# Minibinder variants against a Hyphomicrobiales Mor domain protein

The target was a Mor transcription activator domain-containing protein from Hyphomicrobiales.

Target sequence: MAKFPKGFSLQASPIQAALSEDRTEDAKTLIVEILRTGKADYVVQGLAADLLKPPKRPRGRKRALPRYWSEISEQFNWLRGDGVLYEEALRQLAKKFGCSETHVRTAIRTYQEAKEAHDEASRE

Starting binder sequence: SPEEERDSLYNMLEGFQEMYDDMSGNEEMSALIAKRGQQVYAIYLVYLSSSREKKVGWFRKAVRVFRRMKRRYERVKRRQ

Backbone model:
């Protein structure tokens, strides 16, 4: 089976949707089903690992749980527009949303990639 | 509806996978398909986290990216 870059996962898509809606038991069921096929991809394996050994002190949503990413990114842009320094904006948002600064960076990067996609594809 | 949009986004991601697999012998096309598929996957993740009012905007962006890639894919297929 040919695969995209490691971050793209059809298998993980319905799991991500369930997690975004706080349907944790549905997400676990999907993970187990995929693991039992013996064909779980890189993303699903990471989700399964987090299920088996949760981060010891989680402060917010895990990186594979994009529930607040749009809101994080929009508020980041507002803070930056108001002159708040990059590192300070990361700290404020991490505290506000109860997640790591790394999670905030990932949300911002993903949001920017999504915003830029339409310009690259649609202008010729 | 958001549920229909989510299902359609998943179908678009499947479409990128199918086009990618079909173009395995064409490095330029398979690389472009993979790039656009990753972009639509990023849109999907942002869509999941967006308010209801903003979801339709993200959905429309994904549709535009997918349709454009599909048209190019079909042109290349005709030449084969």
């Amino acid at each position: 089976m040919a695969k995209f870059p490691k971050g793209f996962s059809l298998q993980a898509s319905p799991i991500q949707a369930a997690l975004s809606e706080d349907r944790t038991e549905d997400a676990k069921t999907l993970i187990v089903e995929i693991l039992r096929t013996g064909k779980a991809d890189y993303v699903v394996q990471g989700l399964a690992a987090d299920l088996l050994k949760p981060p010891k002190r989680p402060r917010g949503r895990k990186r594979a749980l994009p529930r607040y990413w749009s809101e994080i990114s929009e508020q980041f842009n507002w803070l930056r527009g108001d002159g708040v320094l990059y590192e300070e904006a990361l700290r404020q948002l991490a505290k506000k949303f109860g997640c790591s600064e790394t999670h905030v960076r990932t949300a911002i990067r993903t949001y920017q990639e999504a915003k830029e996609a339409h310009d690259e594809a649609s202008r010729e | 509806s958001p549920e229909e949009e989510r299902d359609s986004l998943y179908n678009m991601l499947e479409g990128f996978q199918e086009m990618y697999d079909d173009m395995s012998g064409n490095e330029e096309m398979s690389a472009l398909i993979a790039k656009r598929g990753q972009q639509v996957y990023a849109i999907y993740l942002v869509y999941l986290s967006s308010s209801r009012e903003k979801k339709v905007g993200w959905f429309r962006k994904a549709v535009r990216v997918f349709r454009r890639m599909k048209r190019r894919y079909e042109r290349v297929k005709r030449r084969q």

All structures and binding outcomes described here were computed, not measured.

## Round 1: R6N/Y41N

Asparagine replaced binder R6 in helix 1, which formed a salt bridge with target E21, and binder Y41 in helix 2, which lay against target G7 and F8. Predicted affinity decreased, and the starting design remained the parent sequence. No reliable binding pose emerged. Losing the charge pair, the aromatic surface or both could have been responsible.

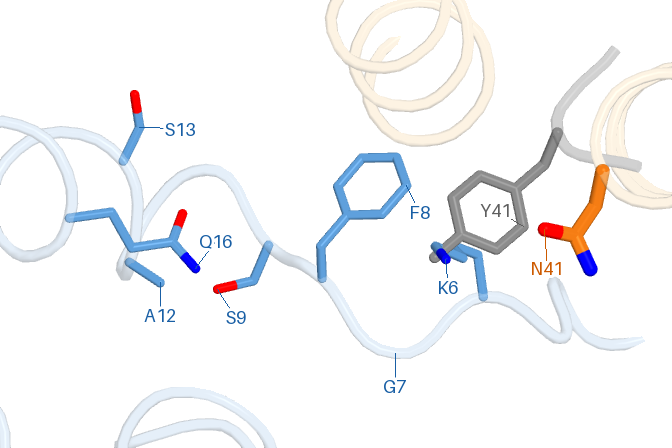
Binder Y41N is shown near target G7, F8 and Q16, with the old side chain gray, the new one orange and target residues blue. Each close-up shows one of several predicted models, with close polar atoms joined by dashes; a bond that most other predictions lack is treated as absent in the text.

## Round 2: Y41L/L48D

Leucine replaced the binder's Y41 ring beside target G7 and F8, while aspartate replaced L48, which rested on target Q16 and A17. The calculation strongly disfavored the pair, and it was dropped. The variant could not be placed with confidence. Burying a carboxylate is usually costly, although that effect was not separated from the loss of the ring.

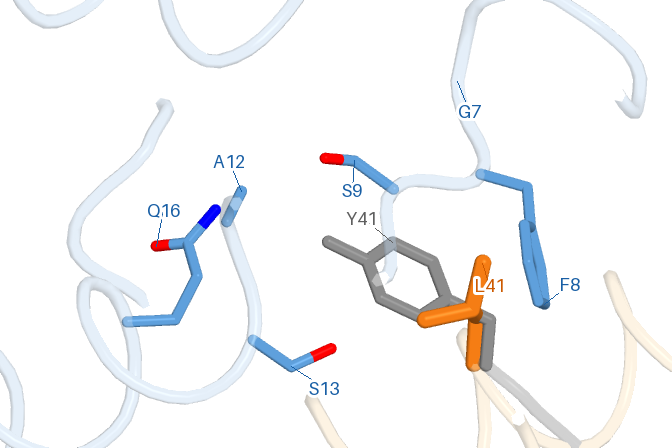
Binder Y41L is overlaid on the parent's pose near target G7, F8 and Q16.

## Round 3: I43V

Binder I43, in helix 2 against target A114, was shortened by one carbon. The ranking was essentially unchanged, and the parent sequence kept isoleucine. Valine still reached target A114, suggesting that either branched side chain could cover it. A new hydrogen bond from binder K61 to the backbone of target K115 brought no evident benefit.

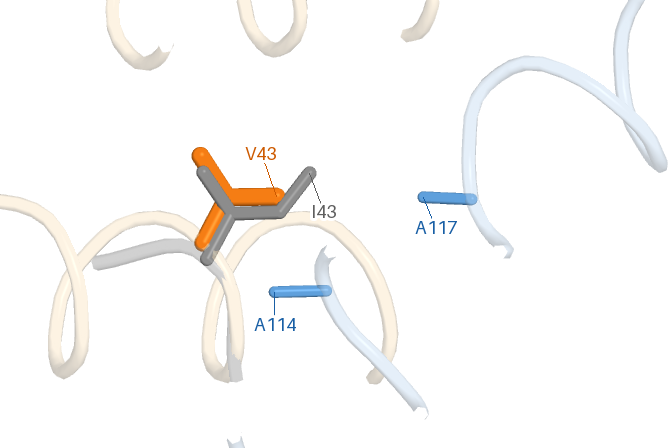
Binder I43V is shown with target A114 and A117.

## Round 4: Y41I/L45H

Binder Y41, beside target G7 and F8, became isoleucine. One turn along, histidine replaced L45, which sat among target Q16, W69 and T110. The variant ranked lower and was set aside. Its pose was uncertain. Polar histidine may have suited the leucine's niche poorly, but Y41 had also been removed, as in two earlier disfavored pairs.

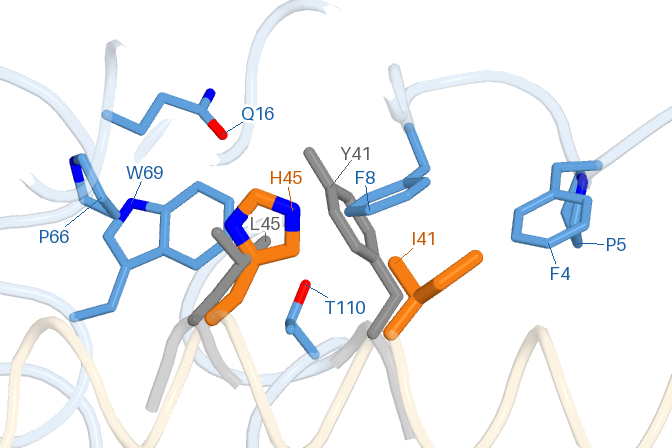
Binder Y41I/L45H is shown with target F8, Q16, W69 and T110.

## Round 5: E14A/I33K

Binder E14 in helix 1 leaned on target L10, whereas binder I33 in helix 2 only grazed target F4. With alanine and lysine in their places, predicted affinity decreased sharply, and neither edit was kept. No dependable pose was found, and the modest original contacts did not explain so large a drop. The lysine may have disturbed the binder's own packing.

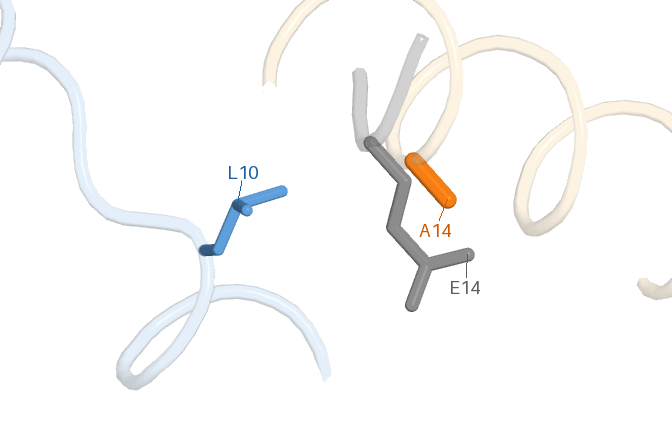
Binder E14A is overlaid on the parent's pose beside target L10.

## Round 6: R6D/Q17M

These helix 1 edits reversed the charge of binder R6, the partner of target E21, and put methionine in place of Q17, which touched target L10. The pair was disfavored, leaving the parent sequence unchanged. The binding geometry was unresolved. Repulsion between aspartate and target E21 was a plausible cause, though methionine may have contributed.

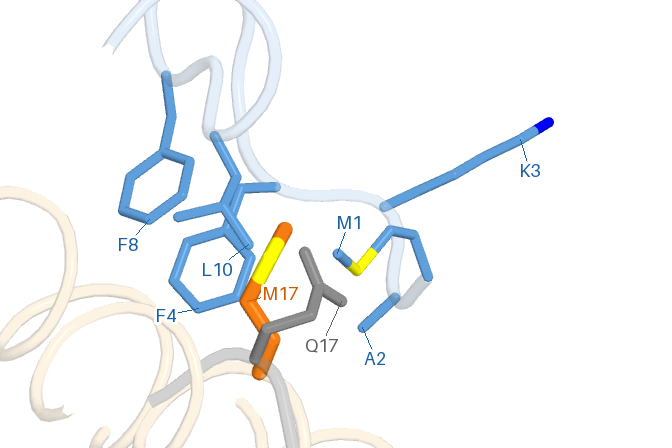
Binder Q17M is shown near target F4, F8 and L10.

## Round 7: D21Y

Tyrosine replaced binder D21, a helix 1 residue with no consistent target contact. This single edit ranked lower and was not retained. The prediction gave no trustworthy pose, so contacts offered no explanation. A position could evidently matter without steadily touching the target.

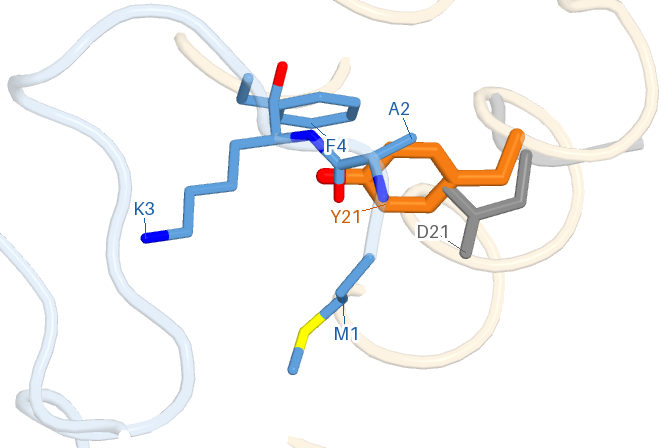
Binder D21Y is overlaid on the parent's pose near target M1, A2, K3 and F4.

## Round 8: Y10M

Binder Y10 in helix 1, which lay against target L10 and S13, became methionine. Predicted affinity increased greatly, and this variant became the parent sequence.

The methionine settled against target S13 and P14. Elsewhere, binder Y41 gained a hydrogen bond to target Q16, and binder R6 reached target A17, although it also approached the like charge of target R23. A slender, flexible side chain probably fitted this target helix better than a rigid ring, letting neighboring residues move into contact.

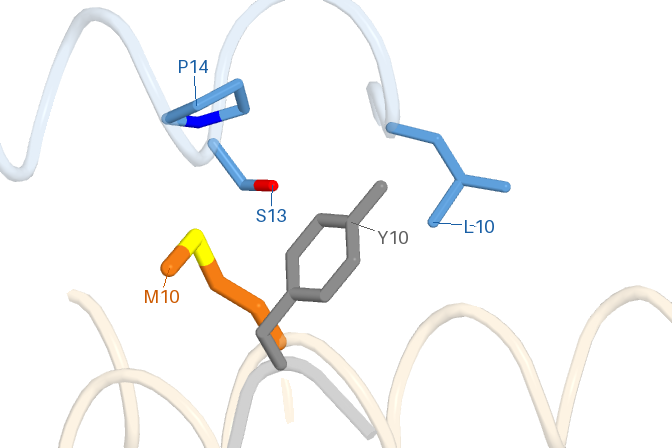
Binder Y10M is shown with target L10, S13 and P14.

## Round 9: M10A

The binder's new M10, resting on target S13 and P14, was trimmed to alanine. The calculation disfavored the edit, so methionine stayed. Alanine only brushed target S13, and the hydrogen bond from binder Y41 to target Q16 disappeared. Methionine therefore seemed to offer useful nonpolar reach as well as relief from tyrosine's bulk.

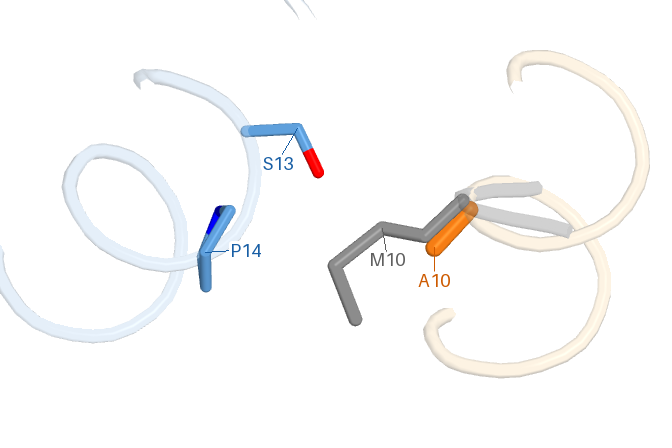
Binder M10A is shown beside target S13 and P14.

## Round 10: I33M/R36H

In helix 2, methionine replaced binder I33, at the fringe of target F4, and histidine replaced R36, which formed salt bridges with target E120 and E124. Predicted affinity held about level, and the parent sequence was retained. Methionine stayed marginal to target F4, histidine scarcely reached target E120, and binder K61 gained a hydrogen bond to the target K115 backbone. The salt bridges appeared dispensable, perhaps because water competed for those charges.

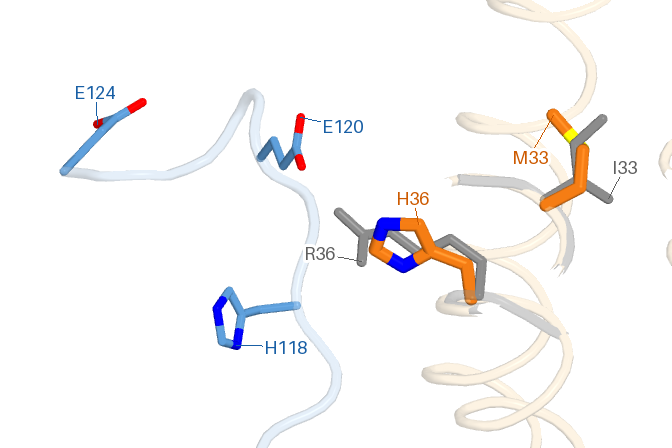
Binder I33M/R36H is shown with target H118, E120 and E124.

## Round 11: R36K/L48M

Lysine replaced binder R36 opposite target E120 and E124, and methionine replaced binder L48 against target Q16 and A17. Though chemically conservative, the pair ranked far lower and was discarded. No convincing pose was obtained. Since position 36 had tolerated histidine, suspicion fell on losing leucine's branched shape, but L48M was never tested alone.

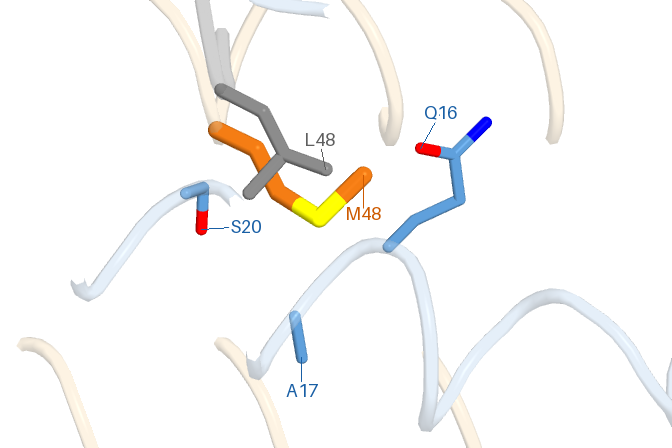
Binder L48M is shown with target Q16, A17 and S20.

## Round 12: G37V/R68N

Binder G37 in helix 2 lay just within reach of target F4 and F8. Binder R68 in helix 3 rested on target A121 and hydrogen-bonded to its backbone. Changing them to valine and asparagine decreased predicted affinity, and the parent sequence stood.

Valine contacted target F4, P5 and F8, and binder Q38 gained a hydrogen bond to target E113. Asparagine kept the backbone bond but lost the packing. The added contacts did not yield a better prediction, possibly because valine strained the fit or arginine's long side chain mattered more.

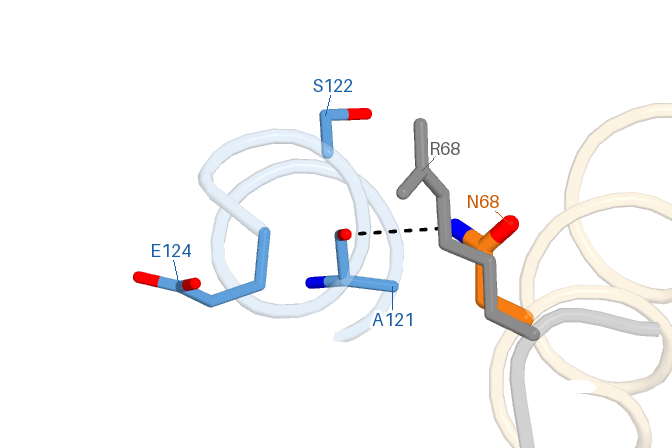
Binder R68N is shown with target A121, S122 and E124.

## Round 13: Q17K/Y20L

In helix 1, lysine replaced binder Q17, which now touched target F4 and L10. Leucine replaced binder Y20, which lay on target K3 and F4 and hydrogen-bonded to the target A2 backbone. The calculation favored the pair, and both edits entered the parent sequence.

Both residues kept their packing partners, although the bond to target A2 was lost. Binder R36 gained packing against target E120, and the binder S49 backbone gained a hydrogen bond to target S70. Leucine and lysine's aliphatic stem may have fitted better around target F4, but neither edit could be credited alone.

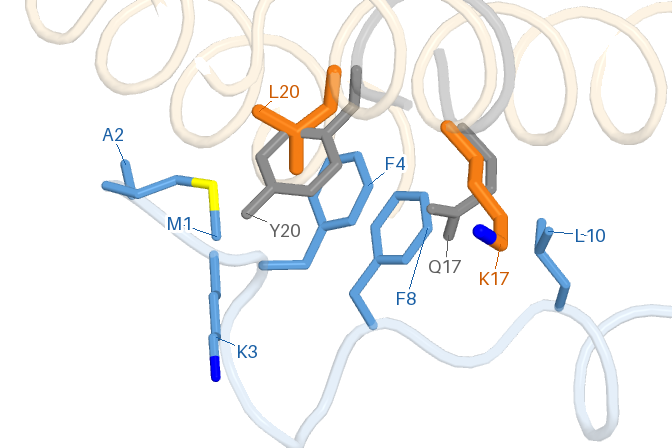
Binder Q17K/Y20L is shown with target A2, K3, F4 and L10.

## Round 14: K35R

Binder K35 in helix 2, salt-bridged to target E120, became arginine. The calculation showed no clear preference, so lysine remained. Arginine preserved that bridge, while one between binder R72 and target E124 was lost. Either positive side chain seemed adequate here.

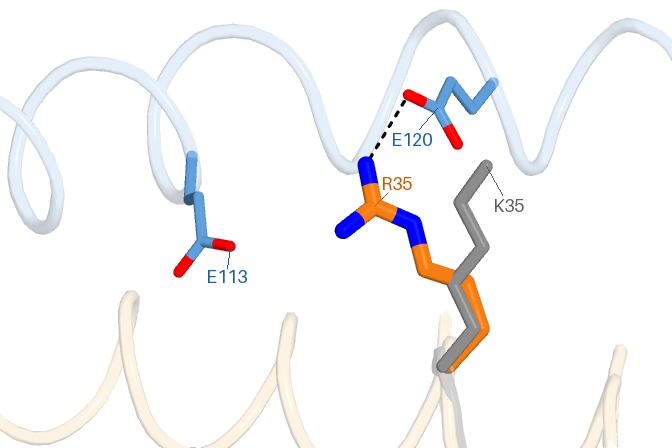
Binder K35R is shown with target E113 and E120.

## Round 15: S24Y/S49I

Tyrosine replaced binder S24, a loop residue touching target M1. Isoleucine replaced binder S49, which sat against target R67 at the end of helix 2 and hydrogen-bonded with target S70. A large decrease in predicted affinity followed, and both edits were dropped. The pose was unreliable. Isoleucine lacks a hydroxyl and may have crowded this close polar junction, though the bulky loop tyrosine could also have interfered.

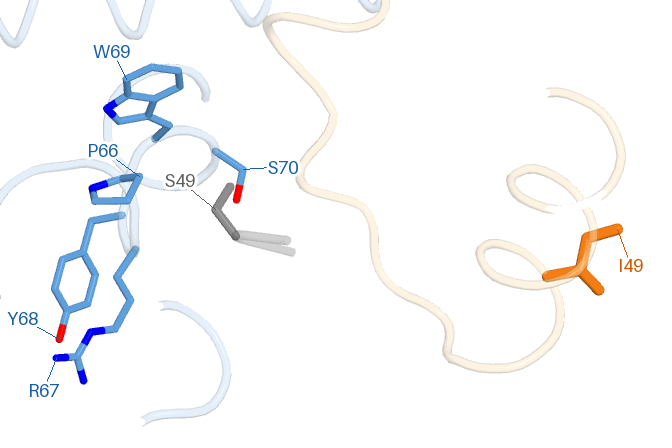
Binder S49I is overlaid on the parent's pose near target R67, W69 and S70.

## Round 16: K61S/V65I

In helix 3, serine replaced binder K61, which only skimmed target H118, and isoleucine replaced V65, which contacted target A117. The variant ranked higher and became the parent sequence.

Serine lay against target H118 and hydrogen-bonded to it, while isoleucine spanned target A117 and A121. Binder W58 also reached target H118, and binder R68 reached target E124. Meanwhile, binder K35 lost its salt bridge to target E120, and binder R36 lost its bridge to target E124 and its packing on E120. A closer fit of helix 3 probably outweighed these losses, with each edit's share unknown.

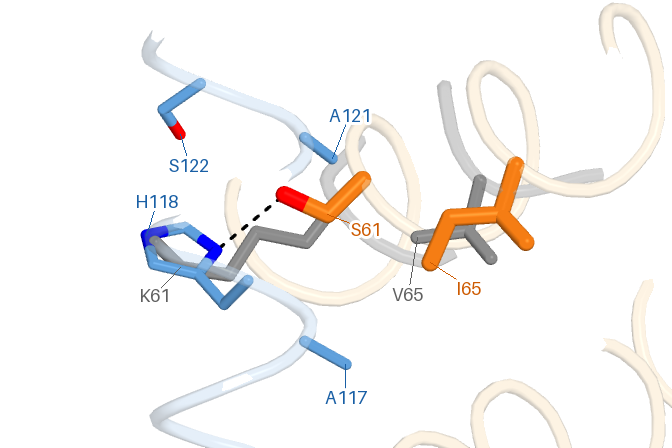
Binder K61S/V65I is shown with target A117, H118 and A121.

## Round 17: K54D/R64K

Also in helix 3, aspartate replaced binder K54, the salt-bridge partner of target E74. Lysine replaced binder R64, which touched target A121 and hydrogen-bonded to its backbone. The ranking hardly moved, and neither edit was adopted. Aspartate made no lasting target contact, and lysine kept only the packing. Binder Y41 traded its hydrogen bond to target Q16 for contact with target S9. The lost polar contacts thus appeared nonessential.

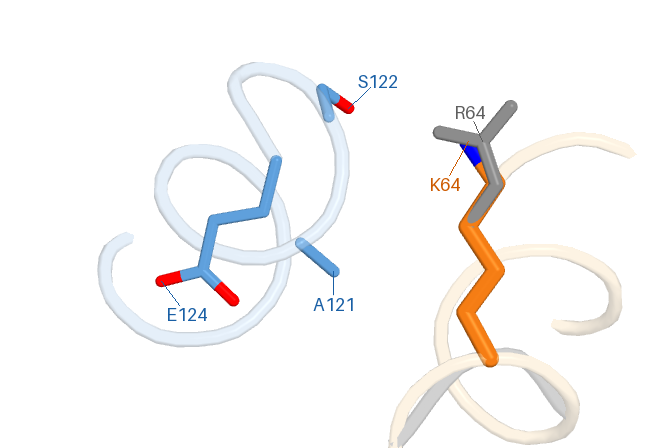
Binder R64K is shown with target A121, S122 and E124.

## Round 18: K54R/S61R

Arginine replaced both binder K54, paired with target E74, and binder S61, hydrogen-bonded to target H118. Predicted affinity decreased, and the parent sequence was kept. Binder R54 maintained the salt bridge, but R61 touched target H118 without a hydrogen bond. Binder W58 lost its packing on target H118, as did binder R6 on target E21.

A restored bridge from binder K35 to target E120 and a contact from binder S49 to target P66 did not compensate. Given the earlier tolerance at position 54, the long side chain at 61 was the likelier cause.

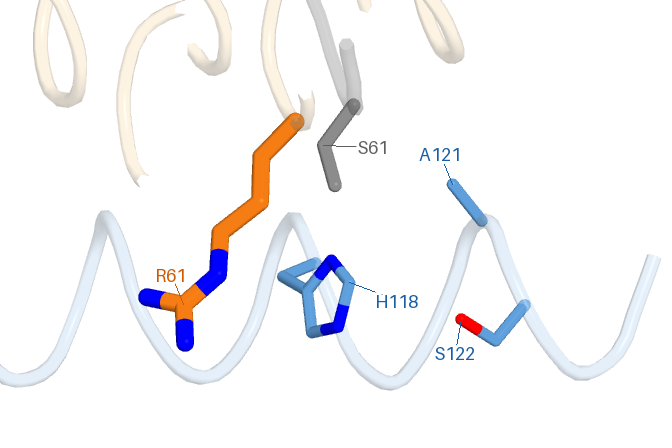
Binder S61R is shown with target H118, A121 and S122.

## Y10M/Q17K/Y20L/K61S/V65I

The best design overall came from round 16 and carried the edits from rounds 8 and 13. It ranked far higher than the start, with a confidently predicted interface.

Final binder sequence: SPEEERDSLMNMLEGFKEMLDDMSGNEEMSALIAKRGQQVYAIYLVYLSSSREKKVGWFRSAVRIFRRMKRRYERVKRRQ

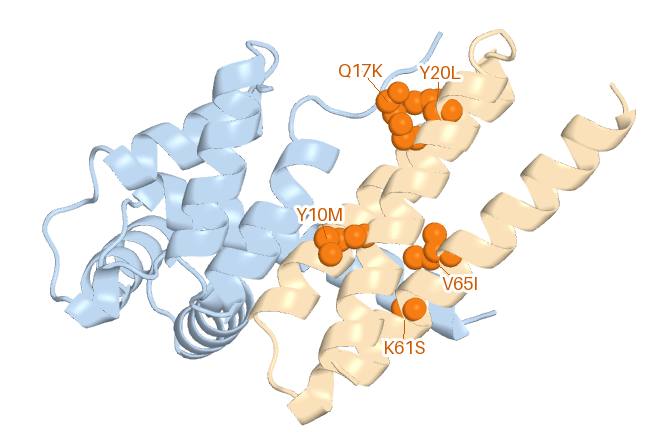
The final complex is shown with the target pale blue, the binder pale orange and the side chains that differ from the start as orange spheres.

## What the predictions favored

Along binder helix 1, the predictions favored flexible, aliphatic surface against the target's N-terminal region. The clearest preference was for methionine at position 10, over tyrosine or alanine, beside target S13 and P14. Binder K17 and L20 were favored together around target F4. Both pairs that removed binder R6, the partner of target E21, ranked lower.

Helix 2 supplied the center of the modelled interface. Aromatic binder Y41 covered target G7 and F8, binder L45 and L48 packed around target Q16, and the small, polar binder S49 hydrogen-bonded to target S70. Every variant altering these positions was disfavored, although each carried two edits. Binder A42, I43 and V46 added nonpolar cover around target A114.

On helix 3, the calculation favored a small hydrogen-bonding serine at 61 together with isoleucine at 65. These joined binder W58 in covering the target helix from Y111 to A121. Salt bridges from binder positions 35, 36 and 54 seemed less important than this fit.

The predictions argued against tyrosine at binder position 21 and, less certainly because the edits were paired, against charge at 33 or 48, methionine at 48, histidine at 45 and bulky side chains at 49 or 61. Overall, they favored side chains sized to the local target surface, and extra contacts alone did not ensure a higher ranking.